# A minibinder for a hydrophobic site on an Acinetobacter protein

The chemical problem at this site was how to cover a broad spread of leucine and phenylalanine side chains while also accommodating the histidine, glutamine, arginine and exposed backbone among them. The target was a protein from Acinetobacter apis annotated as polyketide cyclase / dehydrase and lipid transport, and the sequence used may be just one domain of it.

Target sequence: MGIQAKRLESDVWSRLMIQVLKNLVHHMKKHLFSATINTQVIIDRPCDQVWQHFQSVSSHPHWNHFLHFDRFPTQVDEQISVTLNHHQHTFKMTPQVTQFSEGLLAWKGKLFIHGLFNGYHQFKCQAINKNSTLFTQSEYFSGLLVPLFYRQVIQPTQAHFEQMNHAFKHYLESHH

The binder was a 64-residue miniprotein that met the target mainly through its first and third helices.

Starting design: DDDFVIEIMKLLMELNNNEDDPEKVKEIAQELKRKAKDERDSSDDKRMKFGAAVLEIILSILLS

A model of the two together, with the target as the first chain:
């Protein structure tokens, strides 16, 4: 095995070790400084009707007491004004839309600077059949302040989403 | 403490909302740093101390 072959073999080991280290750092970030909330509800209504009502901001005061839109977004990269009710506190934010299509709305928010505390929120409607819809609401939190906010902000978000989803289901199934 | 976490979130949101006003950003950052230092010094909770320490470091850099 010549000098060239030893150098190539050493380079391969170096790249493998770097990749292993990158994977370990990624795994630690994913488990220590991130959290995911996934909620869903089945609504016994056609998917296009569920999404149409979700887009109708004028209907929201009848069922949505958690998360107020000033207007429904129309495109990716748009910044919208959102007001969150968390217990007895109101928080105003201006997230940026990252996904927008029929049955899908996602946005990204950050607290102060990127990497400190970021939220990636998604709403999705998927047809189960012609008369039934799976409505999904999820959030991915990441950043250095995830441990600080975990018990008092992140964990209660599960219940907030579930309450909102149930209220929306009830509203649609009762009168629409 | 509920009060500390909620106050930090409110002040960080105020930083977002005032990013174009350097004197306001400085005032809010100074208040945040003071609250973080007080919490780091007094708390027995590892998560609170870690978050407070992170805030102190970042705000010190911002204010330097």
């Amino acid at each position: 095995m010549g000098i060239q072959a030893k150098r190539l073999e050493s380079d391969v080991w170096s790249r493998l070790m770097i990749q292993v280290l990158k994977n370990l750092v990624h795994h630690m970030k994913k488990h220590l400084f991130s959290a995911t909330i996934n909620t869903q509800v089945i609504i016994d209504r056609p998917c296009d009707q569920v999404w149409q009502h979700f887009q109708s901001v004028s209907s929201h005061p009848h069922w949505n007491h958690f998360l107020h839109f000033d207007r429904f977004p129309t495109q990716v990269d748009e910044q919208i004004s959102v007001t969150l009710n968390h217990h007895q506190h109101t928080f105003k934010m201006t997230p940026q839309v990252t996904q927008f299509s029929e049955g899908l709305l996602a946005w990204k928010g950050k607290l102060f600077i990127h990497g400190l505390f970021n939220g990636y929120h998604q709403f999705k409607c998927q047809a189960i059949n012609k008369n039934s819809t799976l409505f999904t609401q999820s959030e991915y939190f990441s950043g250095l302040l995830v441990p600080l906010f975990y018990r008092q902000v992140i964990q209660p978000t599960q219940a907030h989403f579930e309450q909102m989803n149930h209220a929306f289901k009830h509203y649609l199934e009762s009168h629409h | 403490d509920d009060d500390f976490v909620i106050e930090i979130m409110k002040l960080l949101m105020e930083l977002n909302n005032n990013e174009d006003d350097p004197e306001k950003v400085k005032e809010i950052a100074q208040e945040l740093k003071r609250k973080a230092k007080d919490e780091r010094d007094s708390s027995d909770d590892k998560r609170m101390k870690f978050g407070a320490a992170v805030l102190e470091i970042i705000l010190s850099i911002l204010l330097s």

All structures and outcomes here came from computation, with no affinities measured. Each variant carried one substitution in the binder and was compared with the working design, the best one found up to that point.

## Helix 3 and the target-facing side of helix 1

F50L shortened a helix 3 side chain that rested against the target's F33. Predicted binding after this substitution was reduced. The leucine touched target P147 instead, and the binder's M9, K10 and N16 each lost an interaction. Gains elsewhere, including a salt bridge from binder D45 to target R151, did not compensate. The ring's reach toward F33 probably helped to seat the binder.

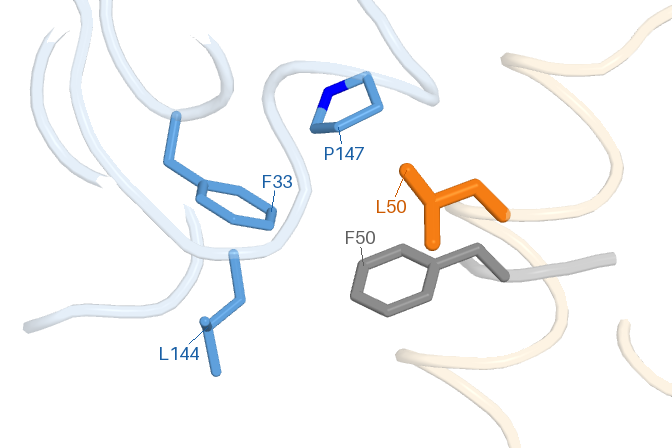
F50L near target F33, L144 and P147, with the old side chain in gray, the new one in orange and target residues in blue. Dashes in these pictures mark polar contacts in a single prediction; the text goes by what most predictions agree on, which may be fewer bonds.

K10Q removed the charge from a lysine that hydrogen-bonded to target H89 and lay against both H89 and F91. Honestly, the prediction looked like a wash, and the lysine stayed. Glutamine kept the hydrogen bond and the F91 contact, suggesting that a long polar side chain could do this job without a charge.

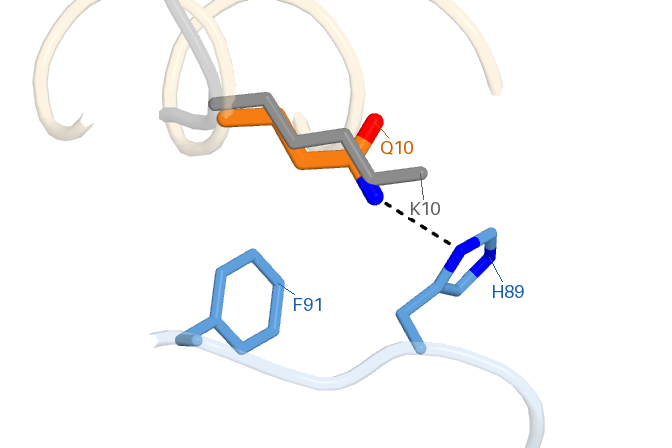
K10Q beside target H89 and F91.

I8K put a charge in place of an isoleucine that leaned on target F149. With this substitution, affinity was expected to fall sharply. The variant could not be placed reliably on the target, probably because an ammonium group is costly to bury against a phenyl ring's hydrophobic surroundings.

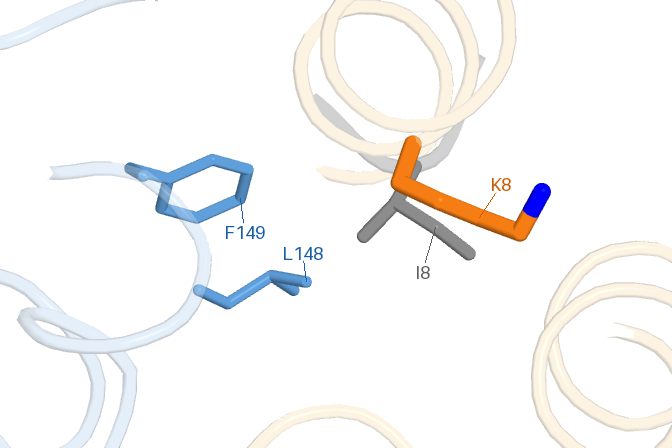
I8K with target L148 and F149.

M9R replaced a methionine nestled among the target's F91, L111, F117, F149 and V153. The variant showed far poorer predicted binding and no dependable binding mode. Arginine is long and flexible like methionine, but those neighbours offered nothing to make up for stripping water from its charged tip.

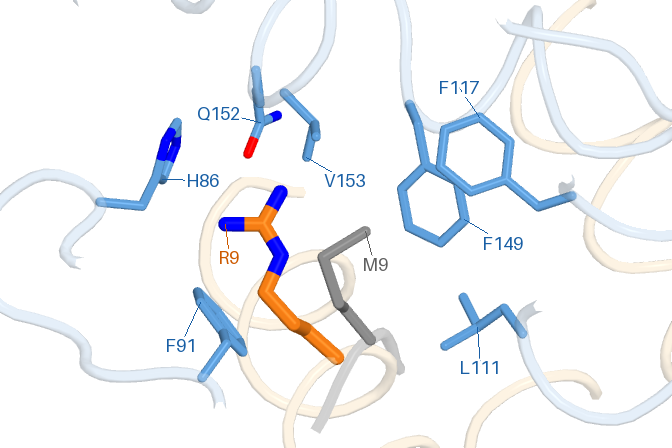
M9R laid onto the working design's pose, among target residues including F91, L111, F117, F149 and V153.

M9D put a short acidic side chain into the same hydrophobic cluster. Modelled binding was again greatly reduced, and no convincing complex emerged. With both signs of charge disfavoured, the simplest reading was that this pocket needed a nonpolar occupant.

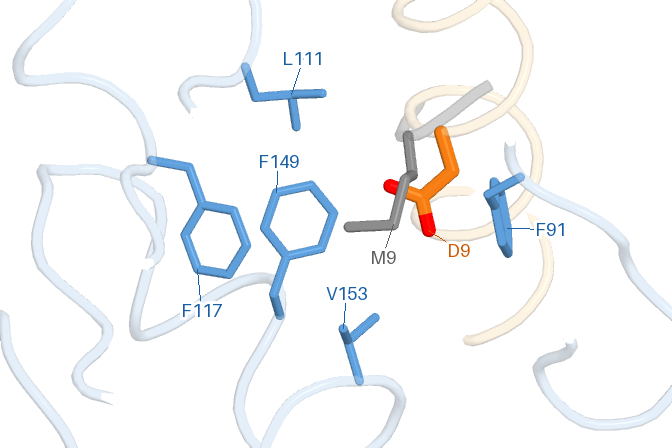
M9D laid onto the working design's pose, with target F91, L111, F117, F149 and V153.

K10F exchanged the lysine that bonded to target H89 and touched F91 for an aromatic ring. In the prediction, this looked like a step backward. Phenylalanine still met F91 but could not form the hydrogen bond, and binder M9 slipped away from target F117. Since glutamine had kept that bond at no apparent cost, the polar tip seemed to be what mattered.

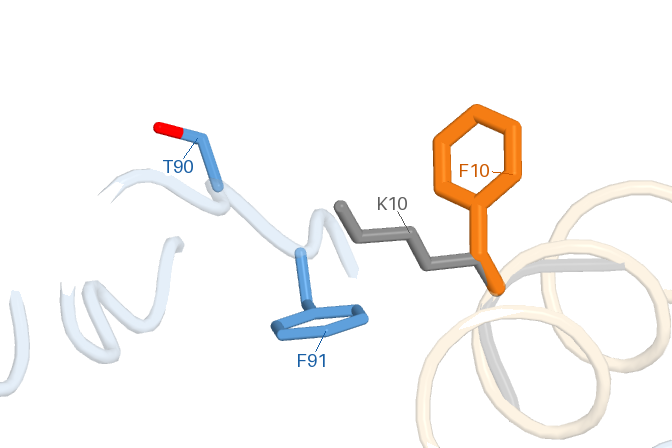
K10F near target T90 and F91, with the old binder laid onto the new pose.

## Around the target's 110–112 segment and F149

L15F enlarged a leucine that sat against target F112. Affinity was predicted to decrease. The new ring still touched F112, while binder V54 lost its contact with target L145. The extra bulk may have nudged the binder without finding any new surface to cover.

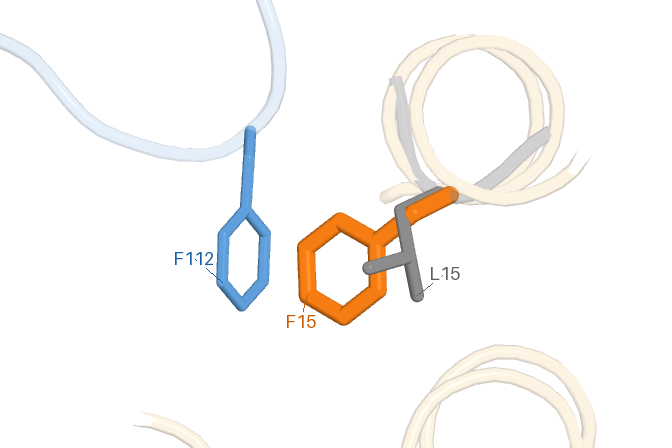
L15F next to target F112, with the old binder laid onto the new pose.

N16L replaced an asparagine that hydrogen-bonded to the backbone of target K110 and F112 and lay against L111. This variant showed much poorer computed binding, and its position on the target was uncertain. Leucine is close to asparagine in size but has no polar group, so it would probably have covered that backbone without satisfying it.

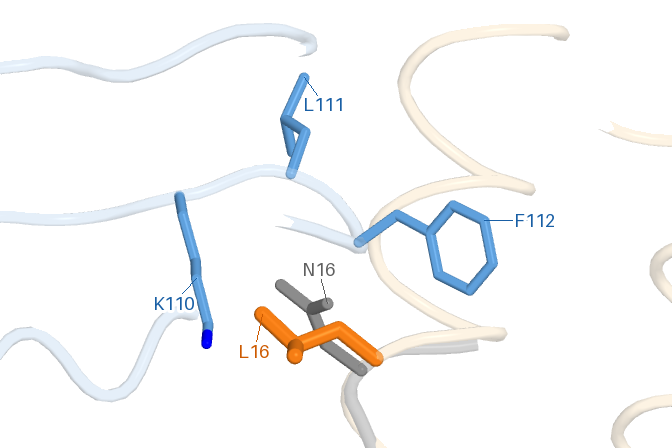
N16L alongside target K110, L111 and F112.

V5I added one methylene to a valine touching target L148, F149 and Q152. Predicted binding after this small change was greatly reduced. Isoleucine kept the same neighbours, but binder M9 lost target F117, binder N16 lost its packing with L111, and binder D2 no longer lay against Q152. A tight fit may have passed the disturbance along the helix, although the contacts hardly explained so large a drop.

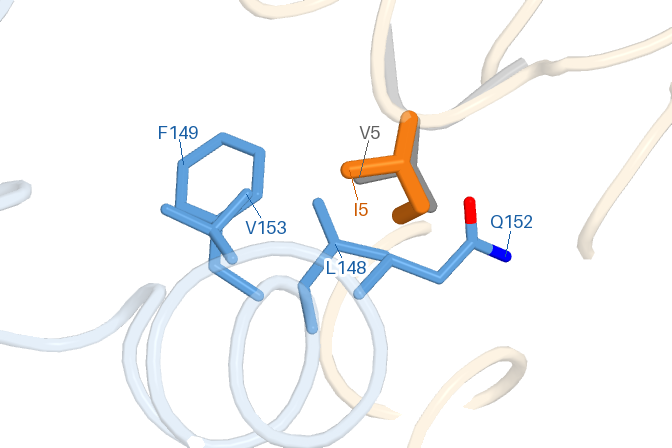
V5I among target L148, F149, Q152 and V153.

L12W put an indole in place of a leucine lodged against target L111, F112 and L116. The modelled result looked like a long step backward, with no trustworthy placement of the binder. Tryptophan suited the hydrophobic surroundings chemically, so its size and rigid shape were the likelier trouble.

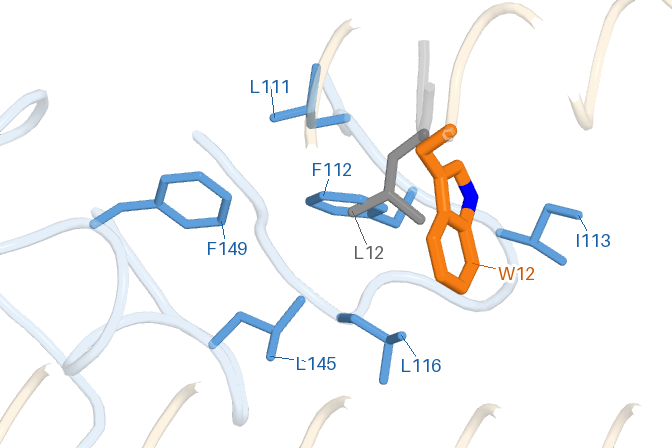
L12W among target L111, F112, I113, L116, L145 and F149.

## Helix 3, the loop before it and the facing turns of helix 1

R47M neutralized a helix 3 arginine that touched target P147 and R151, close to the latter's like charge. Affinity was expected to stay put, and the arginine was retained. Methionine kept only the P147 contact. Any relief from repulsion may have been offset by lost packing, or both effects may have been small.

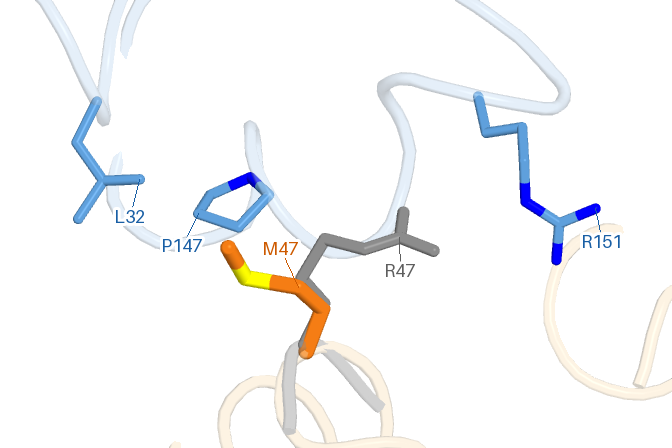
R47M near target L32, P147 and R151.

L59D changed a helix 3 leucine that only grazed target F112. The variant showed far poorer predicted binding and had no well-defined position on the target. So slight a contact could not explain that. The leucine may have supported the binder's own helical bundle, which aspartate, charged and a poor helix former, would unsettle.

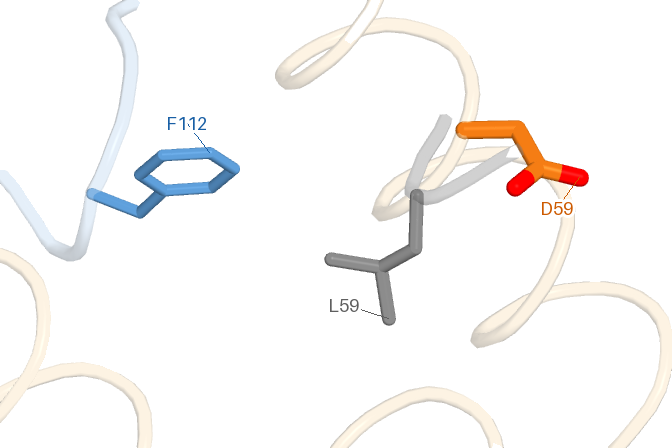
L59D laid onto the working design's pose, near target F112.

N16I swapped the asparagine bonded to the backbone of target K110 and F112 for a branched hydrocarbon. Computed binding dropped steeply, and the complex could not be modelled with any assurance. Leucine and isoleucine had now fared alike despite their different shapes, which pointed to the missing hydrogen bonds.

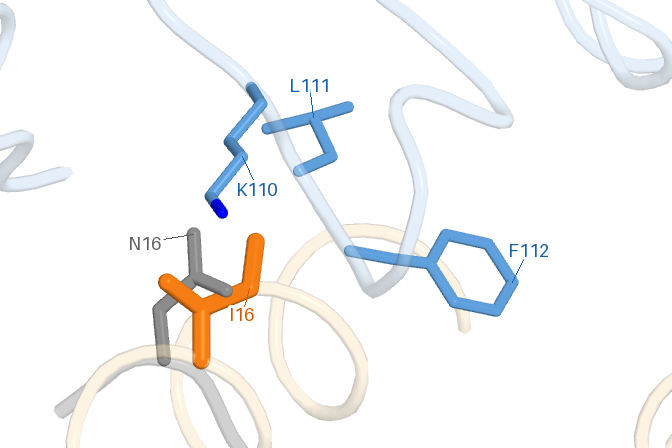
N16I alongside target K110, L111 and F112.

L12Y placed a phenol where leucine had met target L111, F112 and L116. Frankly, the prediction looked much worse, and again gave no reliable arrangement of the two proteins. Taken with tryptophan, this suggested a space that fitted leucine but was too tight for a large ring.

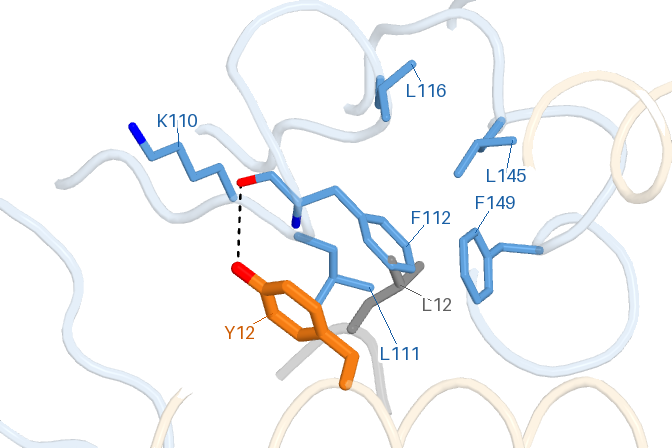
L12Y among target K110, L111, F112, L116, L145 and F149.

D45Y replaced a loop aspartate that made only glancing contact with target R151. With tyrosine here, affinity was predicted to decrease. The ring found no lasting partner on the target, although binder M48 picked up target L148. Removing a negative charge near R151 and the binder's own R47 plausibly cost some electrostatic balance.

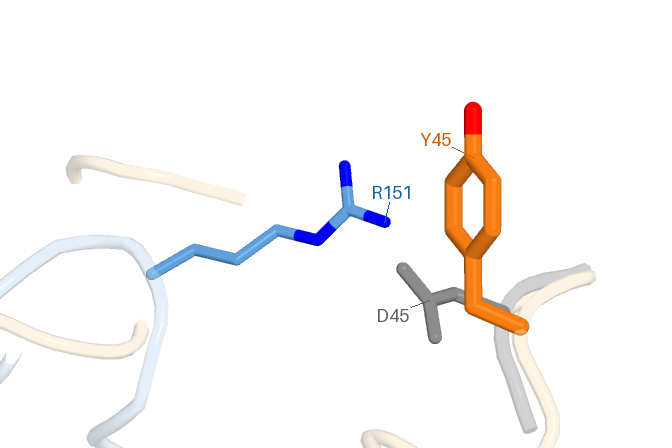
D45Y near target R151.

## The two ends of helix 1 and the target's L145

V5Y put an aromatic ring in place of the valine that met target L148, F149 and Q152. The variant showed poorer modelled binding. Tyrosine traded L148 for target V153, while binder D2 lost its hold on Q152 and binder M9 lost F117. Helix 3 gained contacts, so the binder seemed to have shifted around the ring. Both larger residues had cost the M9–F117 contact, but size alone could not explain why tyrosine did less harm than isoleucine.

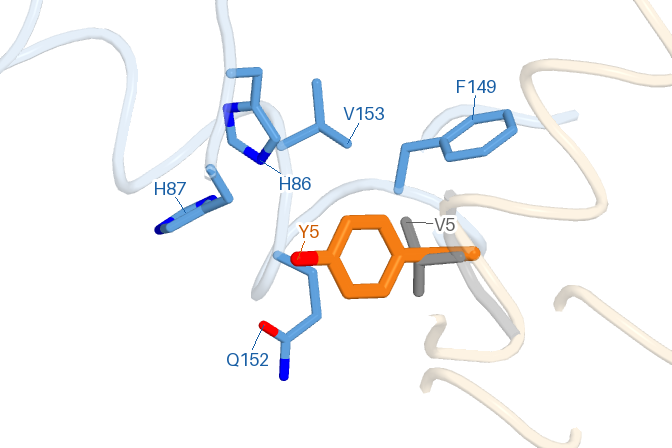
V5Y with target H86, H87, F149, Q152 and V153, the old binder laid onto the new pose.

L55A trimmed a helix 3 leucine that rested on target L145. Predicted binding was greatly reduced, and the binder had no settled position. Alanine favours helices, so the likelier cause was a hydrophobic gap at the interface, within the binder's core, or both.

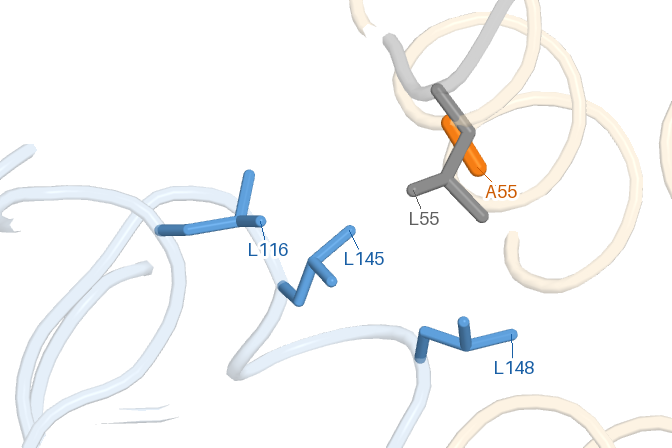
L55A near target L116, L145 and L148.

N16Q lengthened by one methylene the amide that bonded to the backbone of target K110 and F112 and touched L111. This looked like an improvement in predicted binding, and the variant became the working design. Glutamine kept the bond to the F112 backbone and lay against that residue, giving up K110 and L111. Elsewhere, binder D45 formed a salt bridge with target R151 and binder M48 reached L148, while binder R47 and L62 each lost a contact. Unlike leucine and isoleucine, glutamine could still satisfy the backbone, perhaps from a more comfortable distance than asparagine. The salt bridge was a doubtful explanation, since it had also appeared in poorer variants.

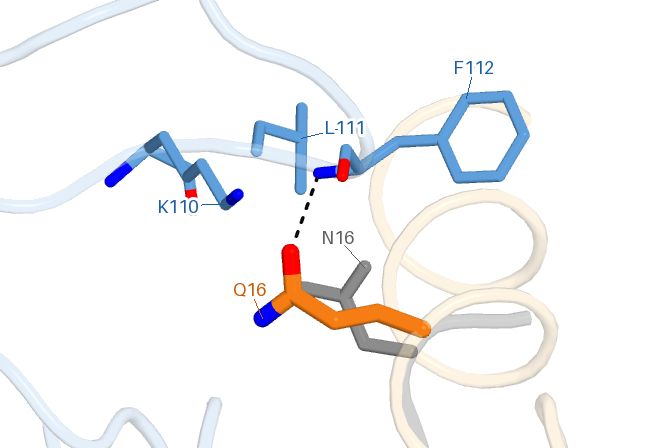
N16Q alongside target K110, L111 and F112, with the old binder laid onto the new pose.

V5P, made in the design containing Q16, replaced the valine touching target L148, F149 and Q152 with proline. Affinity was expected to increase greatly, and this became the working design. Proline kept the same neighbours, and binder I6 now reached Q152, while binder D2 let go of Q152 and binder M48 of L148. Proline disrupts the middle of a helix but is often welcome in its first turn. Here it may have fixed the start of helix 1 while staying compact enough to avoid the crowding suspected for isoleucine and tyrosine.

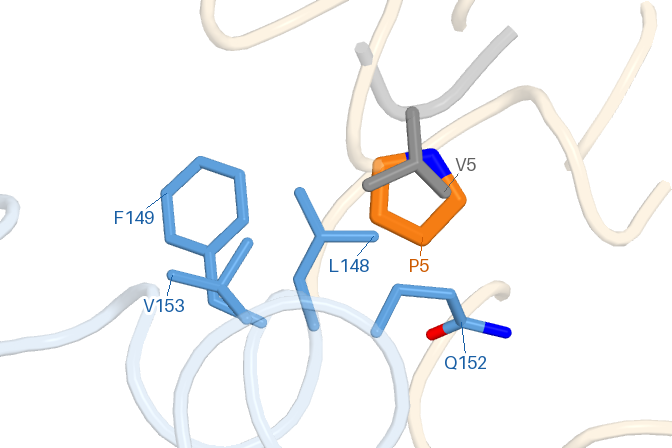
V5P among target L148, F149, Q152 and V153.

## What this target wants from a binder

The best design combined N16Q and V5P, and its predicted binding was far better than that of the starting design.

Final design: DDDFPIEIMKLLMELQNNEDDPEKVKEIAQELKRKAKDERDSSDDKRMKFGAAVLEIILSILLS

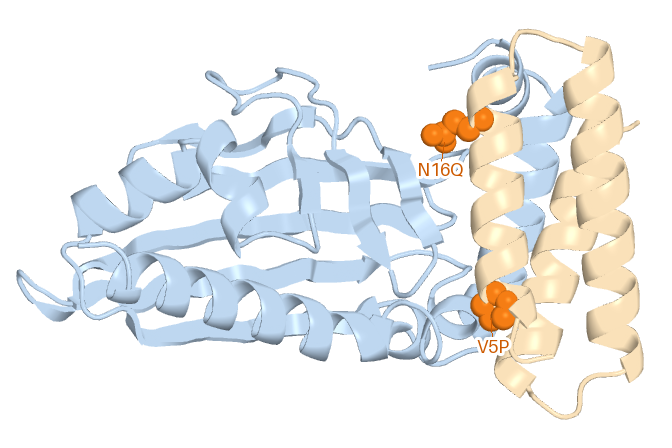
The whole final complex, with the target in pale blue, the binder in pale orange and the side chains that differ from the start as orange spheres.

The interface was modelled with confidence. It also included contacts from the binder's E19, V25, I58 and L62 to the target's N-terminal region, though no variant tested those positions.

The predictions favoured a snug, nonpolar face on helix 1. Binder M9 filled the cluster of target F91, L111, F117, F149 and V153, with I8 against target F149, L12 against L111 and F112, and L15 against F112. Charges at 8 or 9 and aromatic rings at 12 or 15 were changes to avoid. Binder position 5, facing target L148, F149 and Q152, did best with compact proline and poorly with larger side chains.

Beside that face, the models preferred hydrogen-bonding groups to purely hydrophobic ones: lysine or glutamine at binder position 10 for target H89, and an amide at 16, preferably glutamine, for the backbone of target F112.

Around helix 3, the predictions favoured keeping the binder's F50 against target F33, its L55 against target L145 and its D45 near target R151, while position 47 accepted arginine or methionine. They also argued against putting an acid in place of binder L59, however little of the target that leucine touched.